# A minibinder against a WXG100 family protein

A tryptophan, set in a loop between two helices, marked one end of the binding site. The target was a WXG100 family type VII secretion target from Pseudobutyrivibrio, and the binder was a 76-residue minibinder with three helices.

Target sequence: MSEKLSAQDGVVAISFTGVDDLATEMETLATTAQGLKDNLDELKGVLQNNWDDDAARGLLMKYDDFMSNINIITADIYAVRDWSRDTSSLFRATVNENAENVSNALGV

Starting binder sequence: EEEEEEEEEEEEEVFALFRRIAKHMRENDLGEFLDELYDAVSSPAFKGFKDPKKRERALELILEIKRSYREMRRRL

Backbone model:
């Protein structure tokens, strides 16, 4: 497997040298997404309790679609984070094993 | 061999996840919806709110959500 994941159809290329940064970035995005979801949930409640006309009902149906999309995005962000952590751990273990083997062969 | 095959399937799943994230962020019109919602709630003709503090809270939330969503789009 190459050190990079190739971009296809607009997917951002990821390299193993940046996988730790990717995991950190995904964690930040997940935190932002959770805060957004909390605010959307509060906003829905405020609107449902205080906005009583036909226009509000149409808007609140659209809100459920947005919440669903954000839930999917959040789950996918966590999955990428987990992959990034696993890949980084595997890469670090391989690098350490190789460095140890070279050191042993050289007598240091 | 089975381990190598499972690794390739994991990579394909990660690519699918990235594609799904990008698709949802690209096709999601939440920003436009929030702008329309803000304009509606802030309109002098809007009579849906009995409590001015709840109206103010809704407007604050809309702006906070817009900021968070824009940040997510910028990073992705």

All structures and outcomes here were predicted by a model, and none was checked by experiment. Each candidate was made by mutating the template, meaning the best binder so far, and was compared with it.

## The target's tryptophan loop and the helix before it

If G48→Y/A58→F was made, the binder was predicted to bind the target far worse. In the binder's loop, G48 had only grazed target N50, W51 and D52, whereas Y48 lay against N50 and W51 and hydrogen-bonded to D53. On helix 3, F58 pressed on target L43, V46 and L47, which alanine had hardly reached. However, binder L37 and F49 lost target L47, and binder K54 lost target N50, suggesting that the added bulk displaced its neighbours.

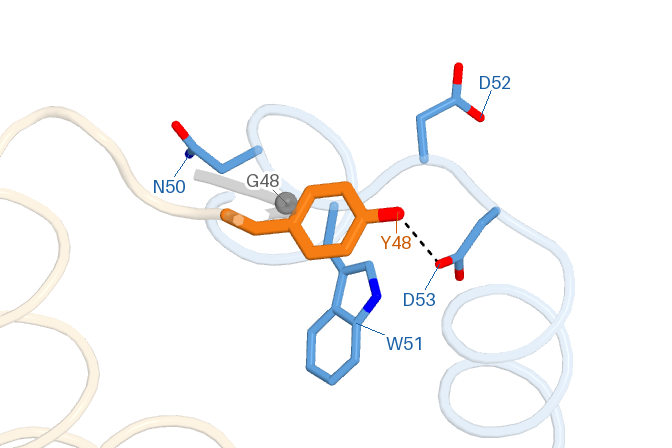
G48→Y beside target N50, W51, D52 and D53, with the old side chain in gray, the new one in orange and target residues in blue. Dashes in these pictures mark polar contacts in a single prediction; the description keeps to bonds found in a majority of the models.

For F49→S/I65→W, the prediction was much looser binding. Binder F49 had covered target V46, L47 and N50, and binder I65 had sat among target L36, N39, L40 and L43. The candidate could not be placed reliably, so its contacts were unknown. Serine may have uncovered a hydrophobic patch, or tryptophan may have overfilled the space that held isoleucine.

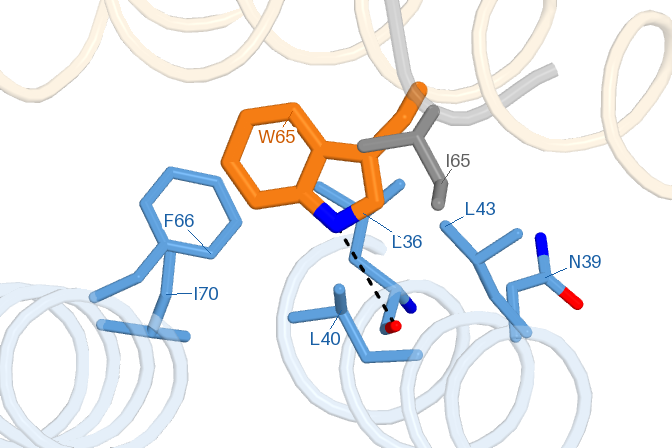
I65→W among target L36, N39, L40, L43, F66 and I70.

## Along binder helices 1 and 3

When F15→L/L76→A was introduced, the modelled complex was far weaker. Binder F15 had rested on target V11, and the binder's last residue, L76, on target L29. Neither smaller replacement kept a steady contact. Lost hydrophobic cover was a plausible cause, though the two mutations could not be separated.

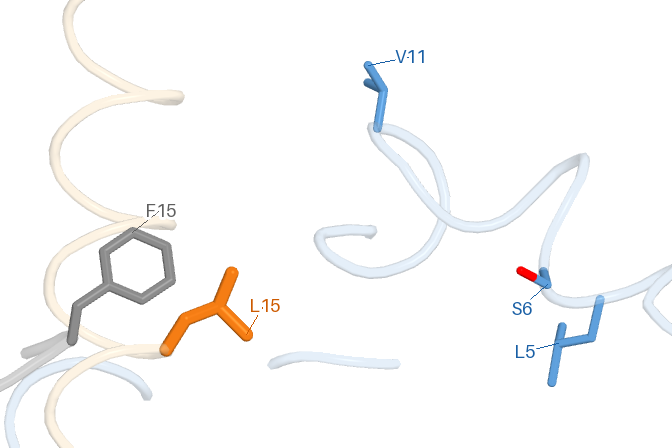
F15→L near target L5, S6 and V11.

With L17→K/L61→V, the binder was expected to bind far worse. Binder L17 had lain across target D76, A79 and V80, and binder L61 across target N39, E42 and L43. No dependable bound arrangement emerged. Lysine would bring charge to a partly nonpolar patch, while valine is shorter than leucine and less suited to a helix, so either might have hurt.

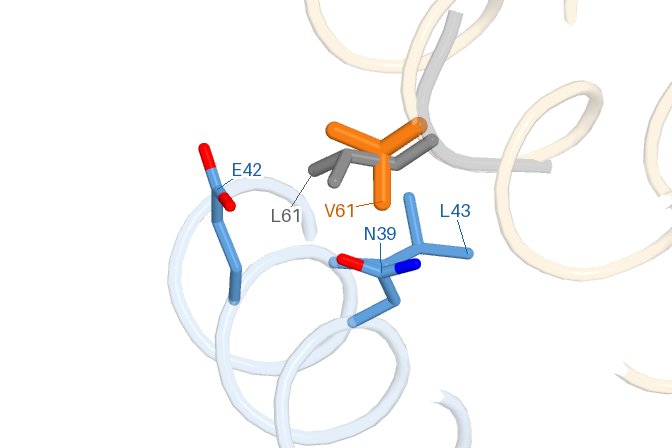
L61→V facing target N39, E42 and L43.

As for F46→Y/M72→R, computed binding was much looser. Binder F46 had leaned on target W51, and binder M72 had fitted against target L29, T32 and A33. The model again found no trustworthy placement. Both mutations added polar groups at largely nonpolar contacts, where shedding water may have been costly.

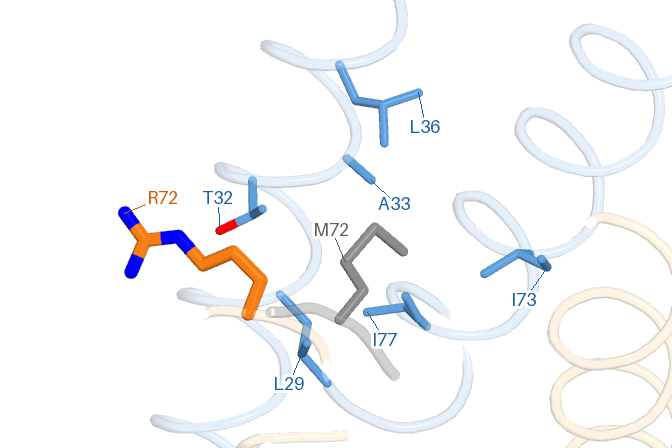
M72→R, laid onto the earlier design's pose, with target L29, T32, A33, L36, I73 and I77.

When E64→H/L76→I was introduced, the predicted complex was weaker. Binder H64 hydrogen-bonded to target N39, which glutamate had only brushed, and binder I76 kept leucine's contact with target L29. Elsewhere, binder L37 gained target L59, but binder V41 and S68 lost target W51 and L36, respectively. The new hydrogen bond apparently did not make up for the altered packing.

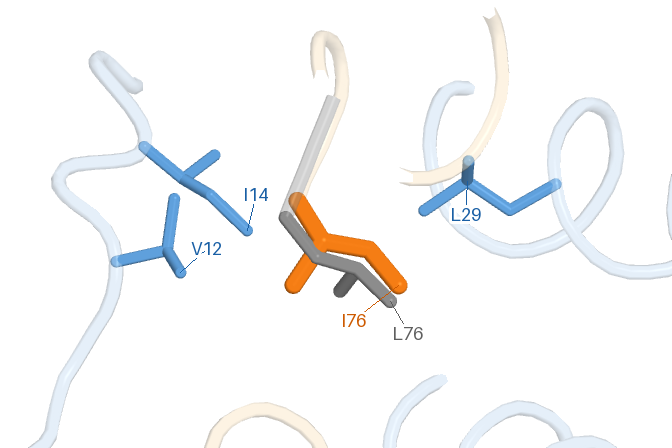
L76→I near target V12, I14 and L29.

If F18→A/K54→M was made, the binder was predicted to bind about equally well. Alanine gave up the ring's contacts with target L22 and V80, position 54 moved from target N50 to V46, and binder Y69 lost target L36. Either the ring was dispensable or methionine's nonpolar contact compensated for it. The starting design remained the template.

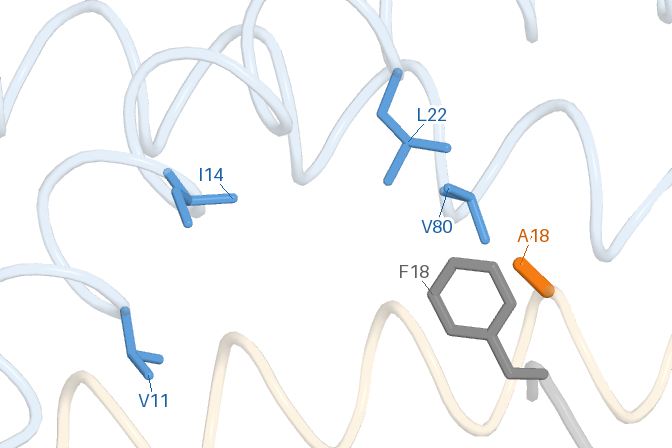
F18→A with target V11, I14, L22 and V80.

## Around target F66 and W51

For R20→K/F33→M, the model gave much looser binding. Binder K20 kept the salt bridge that arginine had made with target D76. On helix 2, F33 had spanned target L59, K62 and F66, but methionine held only F66. The narrower contact suggested that a broad ring mattered here, although a cost from lysine could not be excluded.

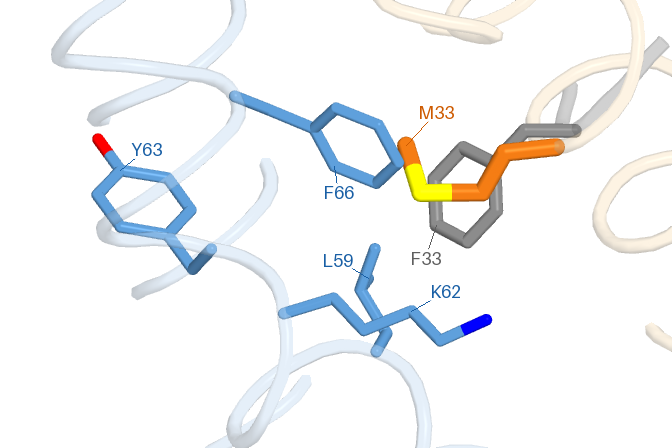
F33→M facing target L59, K62, Y63 and F66.

When E11→S/G48→R was introduced, the predicted strength of the complex hardly changed. Binder S11 just reached target W83, where glutamate had made no lasting contact. Binder R48 formed a salt bridge with target D53, in place of glycine's faint touch on that loop. A charge pair open to water often yields little, which may explain the result. Neither mutation was kept.

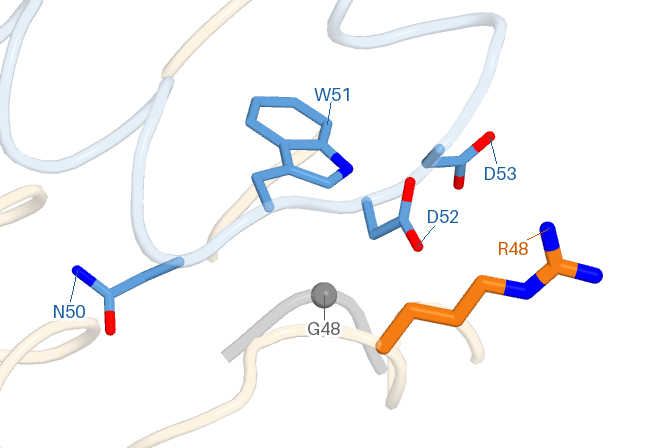
G48→R beside target N50, W51, D52 and D53.

With F18→K/F33→I, the binder was expected to bind worse. Binder K18 only skimmed target L22, M26 and V80, losing the ring's firmer contact. Binder I33 scarcely reached target K62 and no longer held L59 or F66. The salt bridge from binder R75 to target E25 also disappeared, as did contacts from binder D29 and Y69. Packing had thinned at both mutated sites, so either could have contributed.

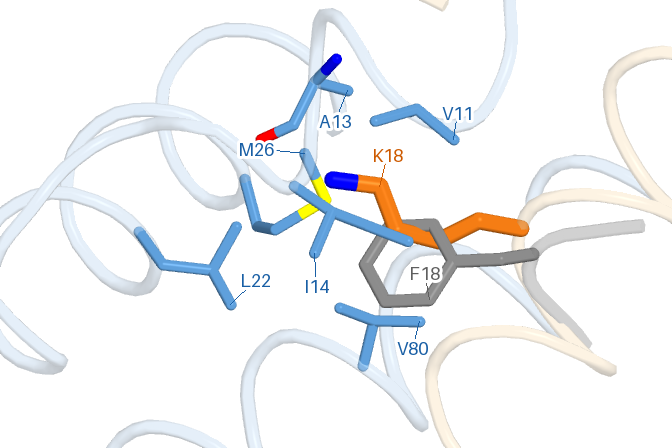
F18→K with target V11, I14, L22, M26 and V80.

In the case of V41→Q/F49→H, predicted binding was much looser. Glutamine lost valine's contact with target W51, although binder A40 picked one up. Binder H49 hydrogen-bonded to target N50 and touched W51, but left target V46 and L47, which phenylalanine had covered. Polar bonds seemed a poor exchange for hydrophobic packing here.

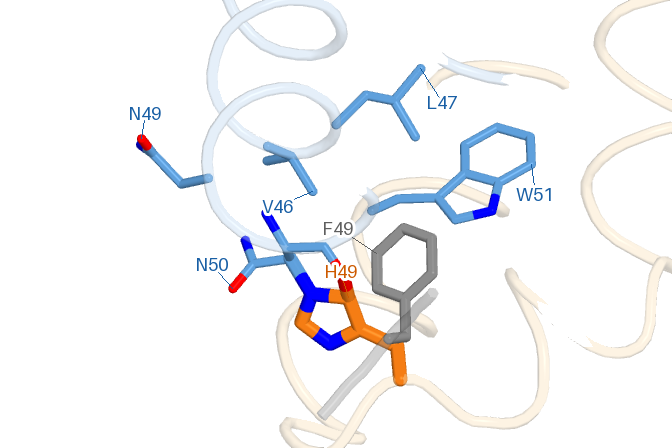
F49→H among target V46, L47, N49, N50 and W51.

When A40→K/L61→F was introduced, the computed complex was far weaker. Binder A40 had sat at the fringe of target W51, and binder L61 against target N39, E42 and L43. The candidate's position was too uncertain to read new contacts. Both replacements were larger, which made crowding a possible explanation.

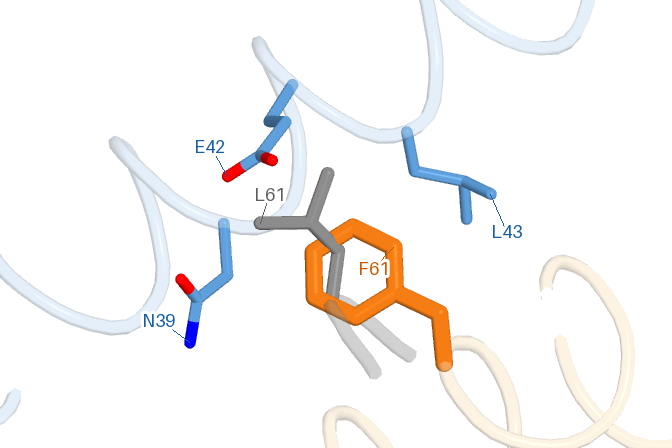
L61→F facing target N39, E42 and L43.

If L37→F/K54→G was made, the binder was predicted to bind worse. Binder F37 kept leucine's contacts with target L47 and W51 and added L43 and L59. Glycine largely gave up lysine's contact with target N50, and binder F49 slipped off target V46. Glycine may have loosened helix 3, or the new ring may have disturbed nearby packing.

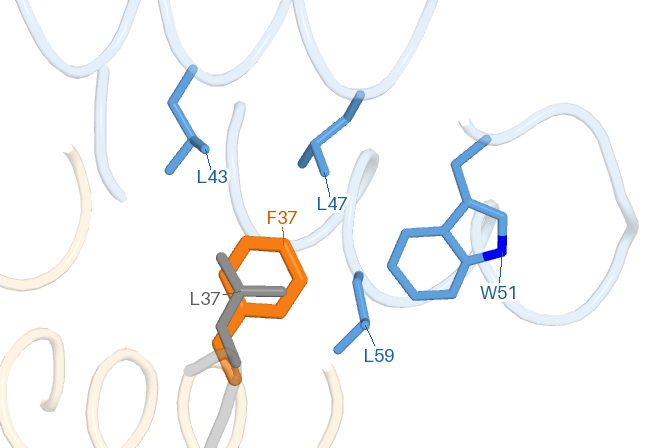
L37→F among target L43, L47, W51 and L59.

For F33→W/M72→L, the prediction was tighter binding. Binder W33 retained target L59, K62 and F66, reached L40, and hydrogen-bonded to the backbone of L59. Binder L72 occupied methionine's place on target L29, T32 and A33. Binder E36 and L37 also gained target L59, and binder F49 gained target W51.

Tryptophan offers both a wider aromatic face and a hydrogen-bond donor, which probably suited this patch. Leucine, being less flexible than methionine, may have helped too. Both mutations were carried forward as the new template.

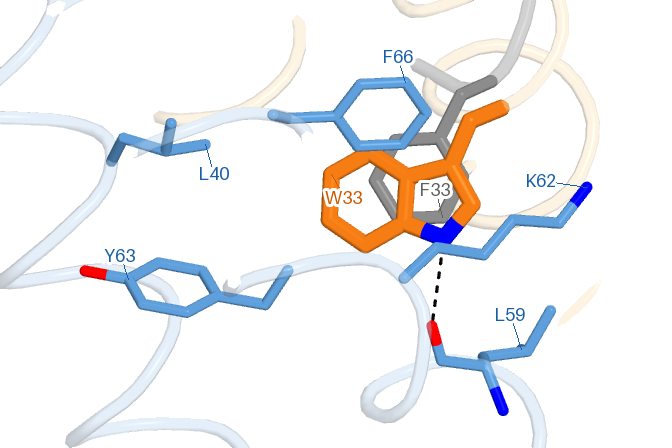
F33→W with target L40, L59, K62, Y63 and F66.

## From target W83 to the middle of the helical face

When F15→D/L17→A was introduced, the modelled complex was about as strong as the template's. Binder F15 had no steady contact in this template, and aspartate made none either. Binder L17 had covered target D76, A79 and V80, whereas alanine only grazed D76 and V80. Binder E36 also lost target L59. This stretch of helix 1 seemed to tolerate trimming, but the template stayed as it was.

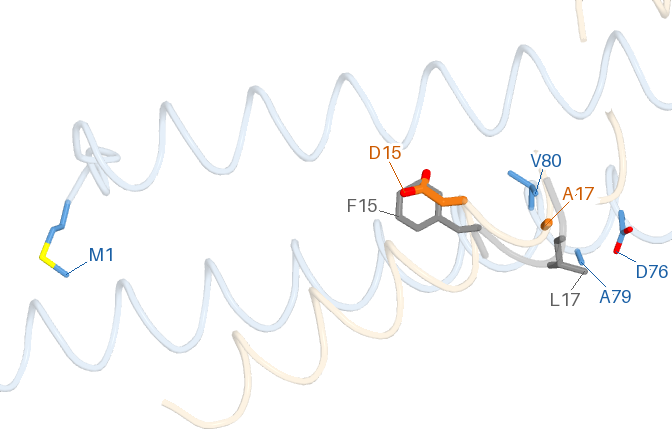
L17→A and F15→D with target M1, D76, A79 and V80.

With L30→E/E36→D, the binder was expected to bind far worse. Binder E30 still lay on target F66, as leucine had, while the shorter D36 lost target L59. Binder N28 and D29 both left target F66, and binder W33 traded target L40 for Y63. Gains elsewhere included a hydrogen bond from binder N28 to target N69. A carboxylate against an aromatic patch was a likely liability, though it was not tested alone.

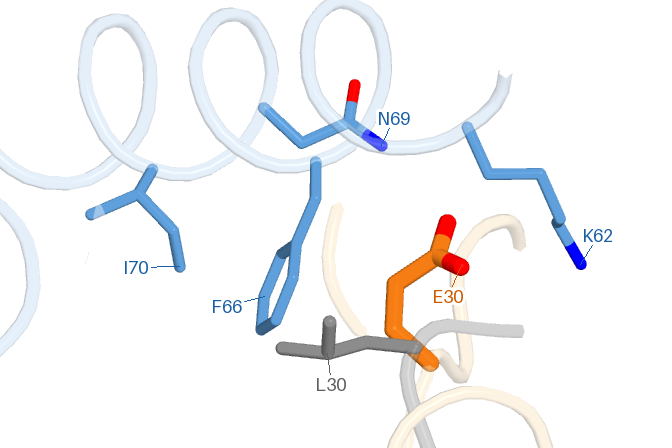
L30→E beside target K62, F66, N69 and I70.

As for E11→L/A58→G, computed binding was much like the template's. Binder L11 settled on target W83, which glutamate had not held, and G58, like alanine, barely met target L43 and V46. Binder V14 and F18 gained target V80 and M26, respectively, while binder W33 again exchanged target L40 for Y63. Gains and losses may have cancelled, and the mutations were not retained.

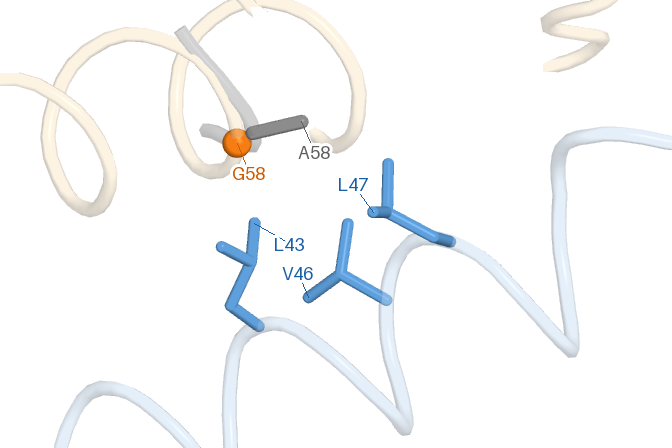
A58→G facing target L43, V46 and L47.

When E10→G/L30→F was introduced, the predicted complex was tighter. Binder L30 had rested on target F66 alone, but F30 also reached L36, L40 and I70, bridging the target's two helices. The backbone of binder G10 hydrogen-bonded to target W83, which glutamate had merely brushed. Binder E64 gained a hydrogen bond to target N39, while binder N28 and Y69 lost target F66 and I70, respectively.

Fuller packing of the hydrophobic groove was a reasonable explanation, but glycine's share could not be isolated. This candidate became the template.

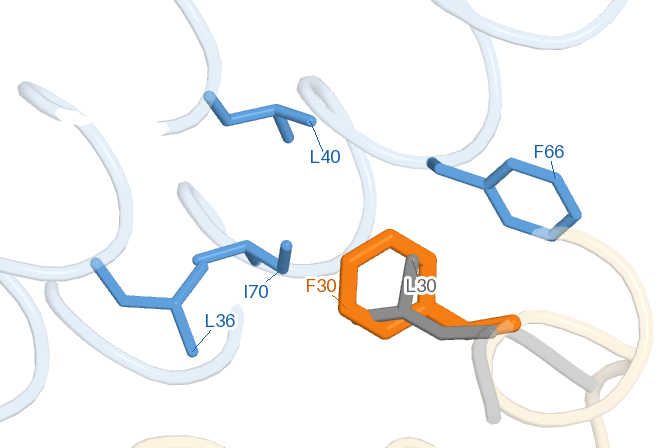
L30→F among target L36, L40, F66 and I70.

If H24→M/L76→F was made, the binder was predicted to bind about equally well. Binder M24 stayed on target N69, I72 and I73 without the earlier hydrogen bond to N69. Binder F76 added target M26 to leucine's contacts with L29 and I77. Target I70 passed from binder F30 to Y69, and binder W33 lost its packing against target L59. Contacts seemed mainly to have been redistributed, and the template was unchanged.

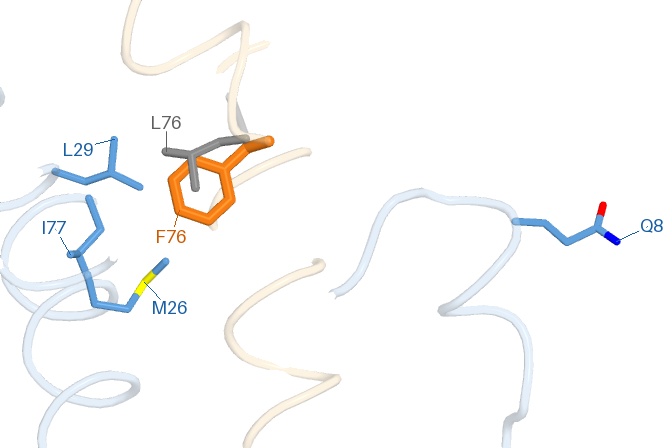
L76→F with target Q8, M26, L29 and I77.

## The whole interface

The best design carried E10→G/L30→F/F33→W/M72→L. It was predicted to bind far better than the starting design, and its interface was modelled with confidence.

Final binder sequence: EEEEEEEEEGEEEVFALFRRIAKHMRENDFGEWLDELYDAVSSPAFKGFKDPKKRERALELILEIKRSYRELRRRL

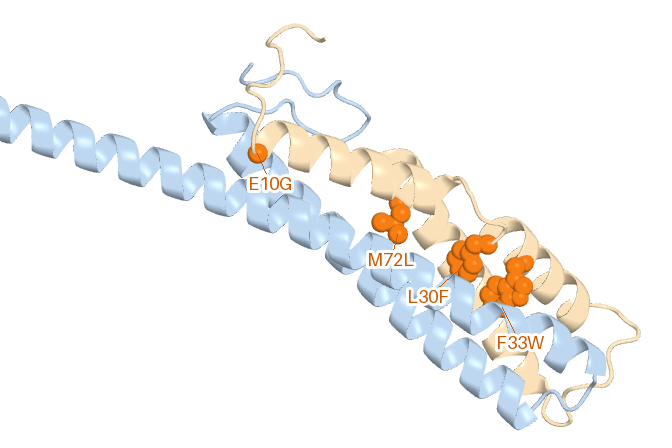
The final complex, with the target in pale blue, the binder in pale orange and side chains that differ from the start as orange spheres.

Because mutations came in pairs, preferences at single positions remained inferences. The predictions favored large aromatic side chains on binder helix 2: phenylalanine at 30, between target L36, L40, F66 and I70, and tryptophan at 33, with its hydrogen bond to the backbone of target L59. Along helix 3 and the binder's tail they favored medium aliphatic residues, L61, I65, L72 and L76, following the target's surface from L43 back to L29. Phenylalanine was also tolerated at binder position 76.

Around target L47 and W51, the predictions favored keeping the nonpolar cluster of binder L37, V41, F46 and F49. Salt bridges from binder R20, R57 and R75 to target D76, E42 and E25, respectively, flanked the packing, though their worth was never isolated. Helix 1 appeared more forgiving, since candidates with alanine at 17 or 18 held their ground.

The predictions disfavored candidates that put charged or polar groups into the hydrophobic contacts, replaced the ring at binder position 33 with methionine or isoleucine, cut position 76 to alanine, or added bulky rings at 37, 58, 61 or 65. Extra contacts alone were no assurance of a gain. The favored binder filled the groove around target F66 with aromatic rings while preserving the close nonpolar fit on either side.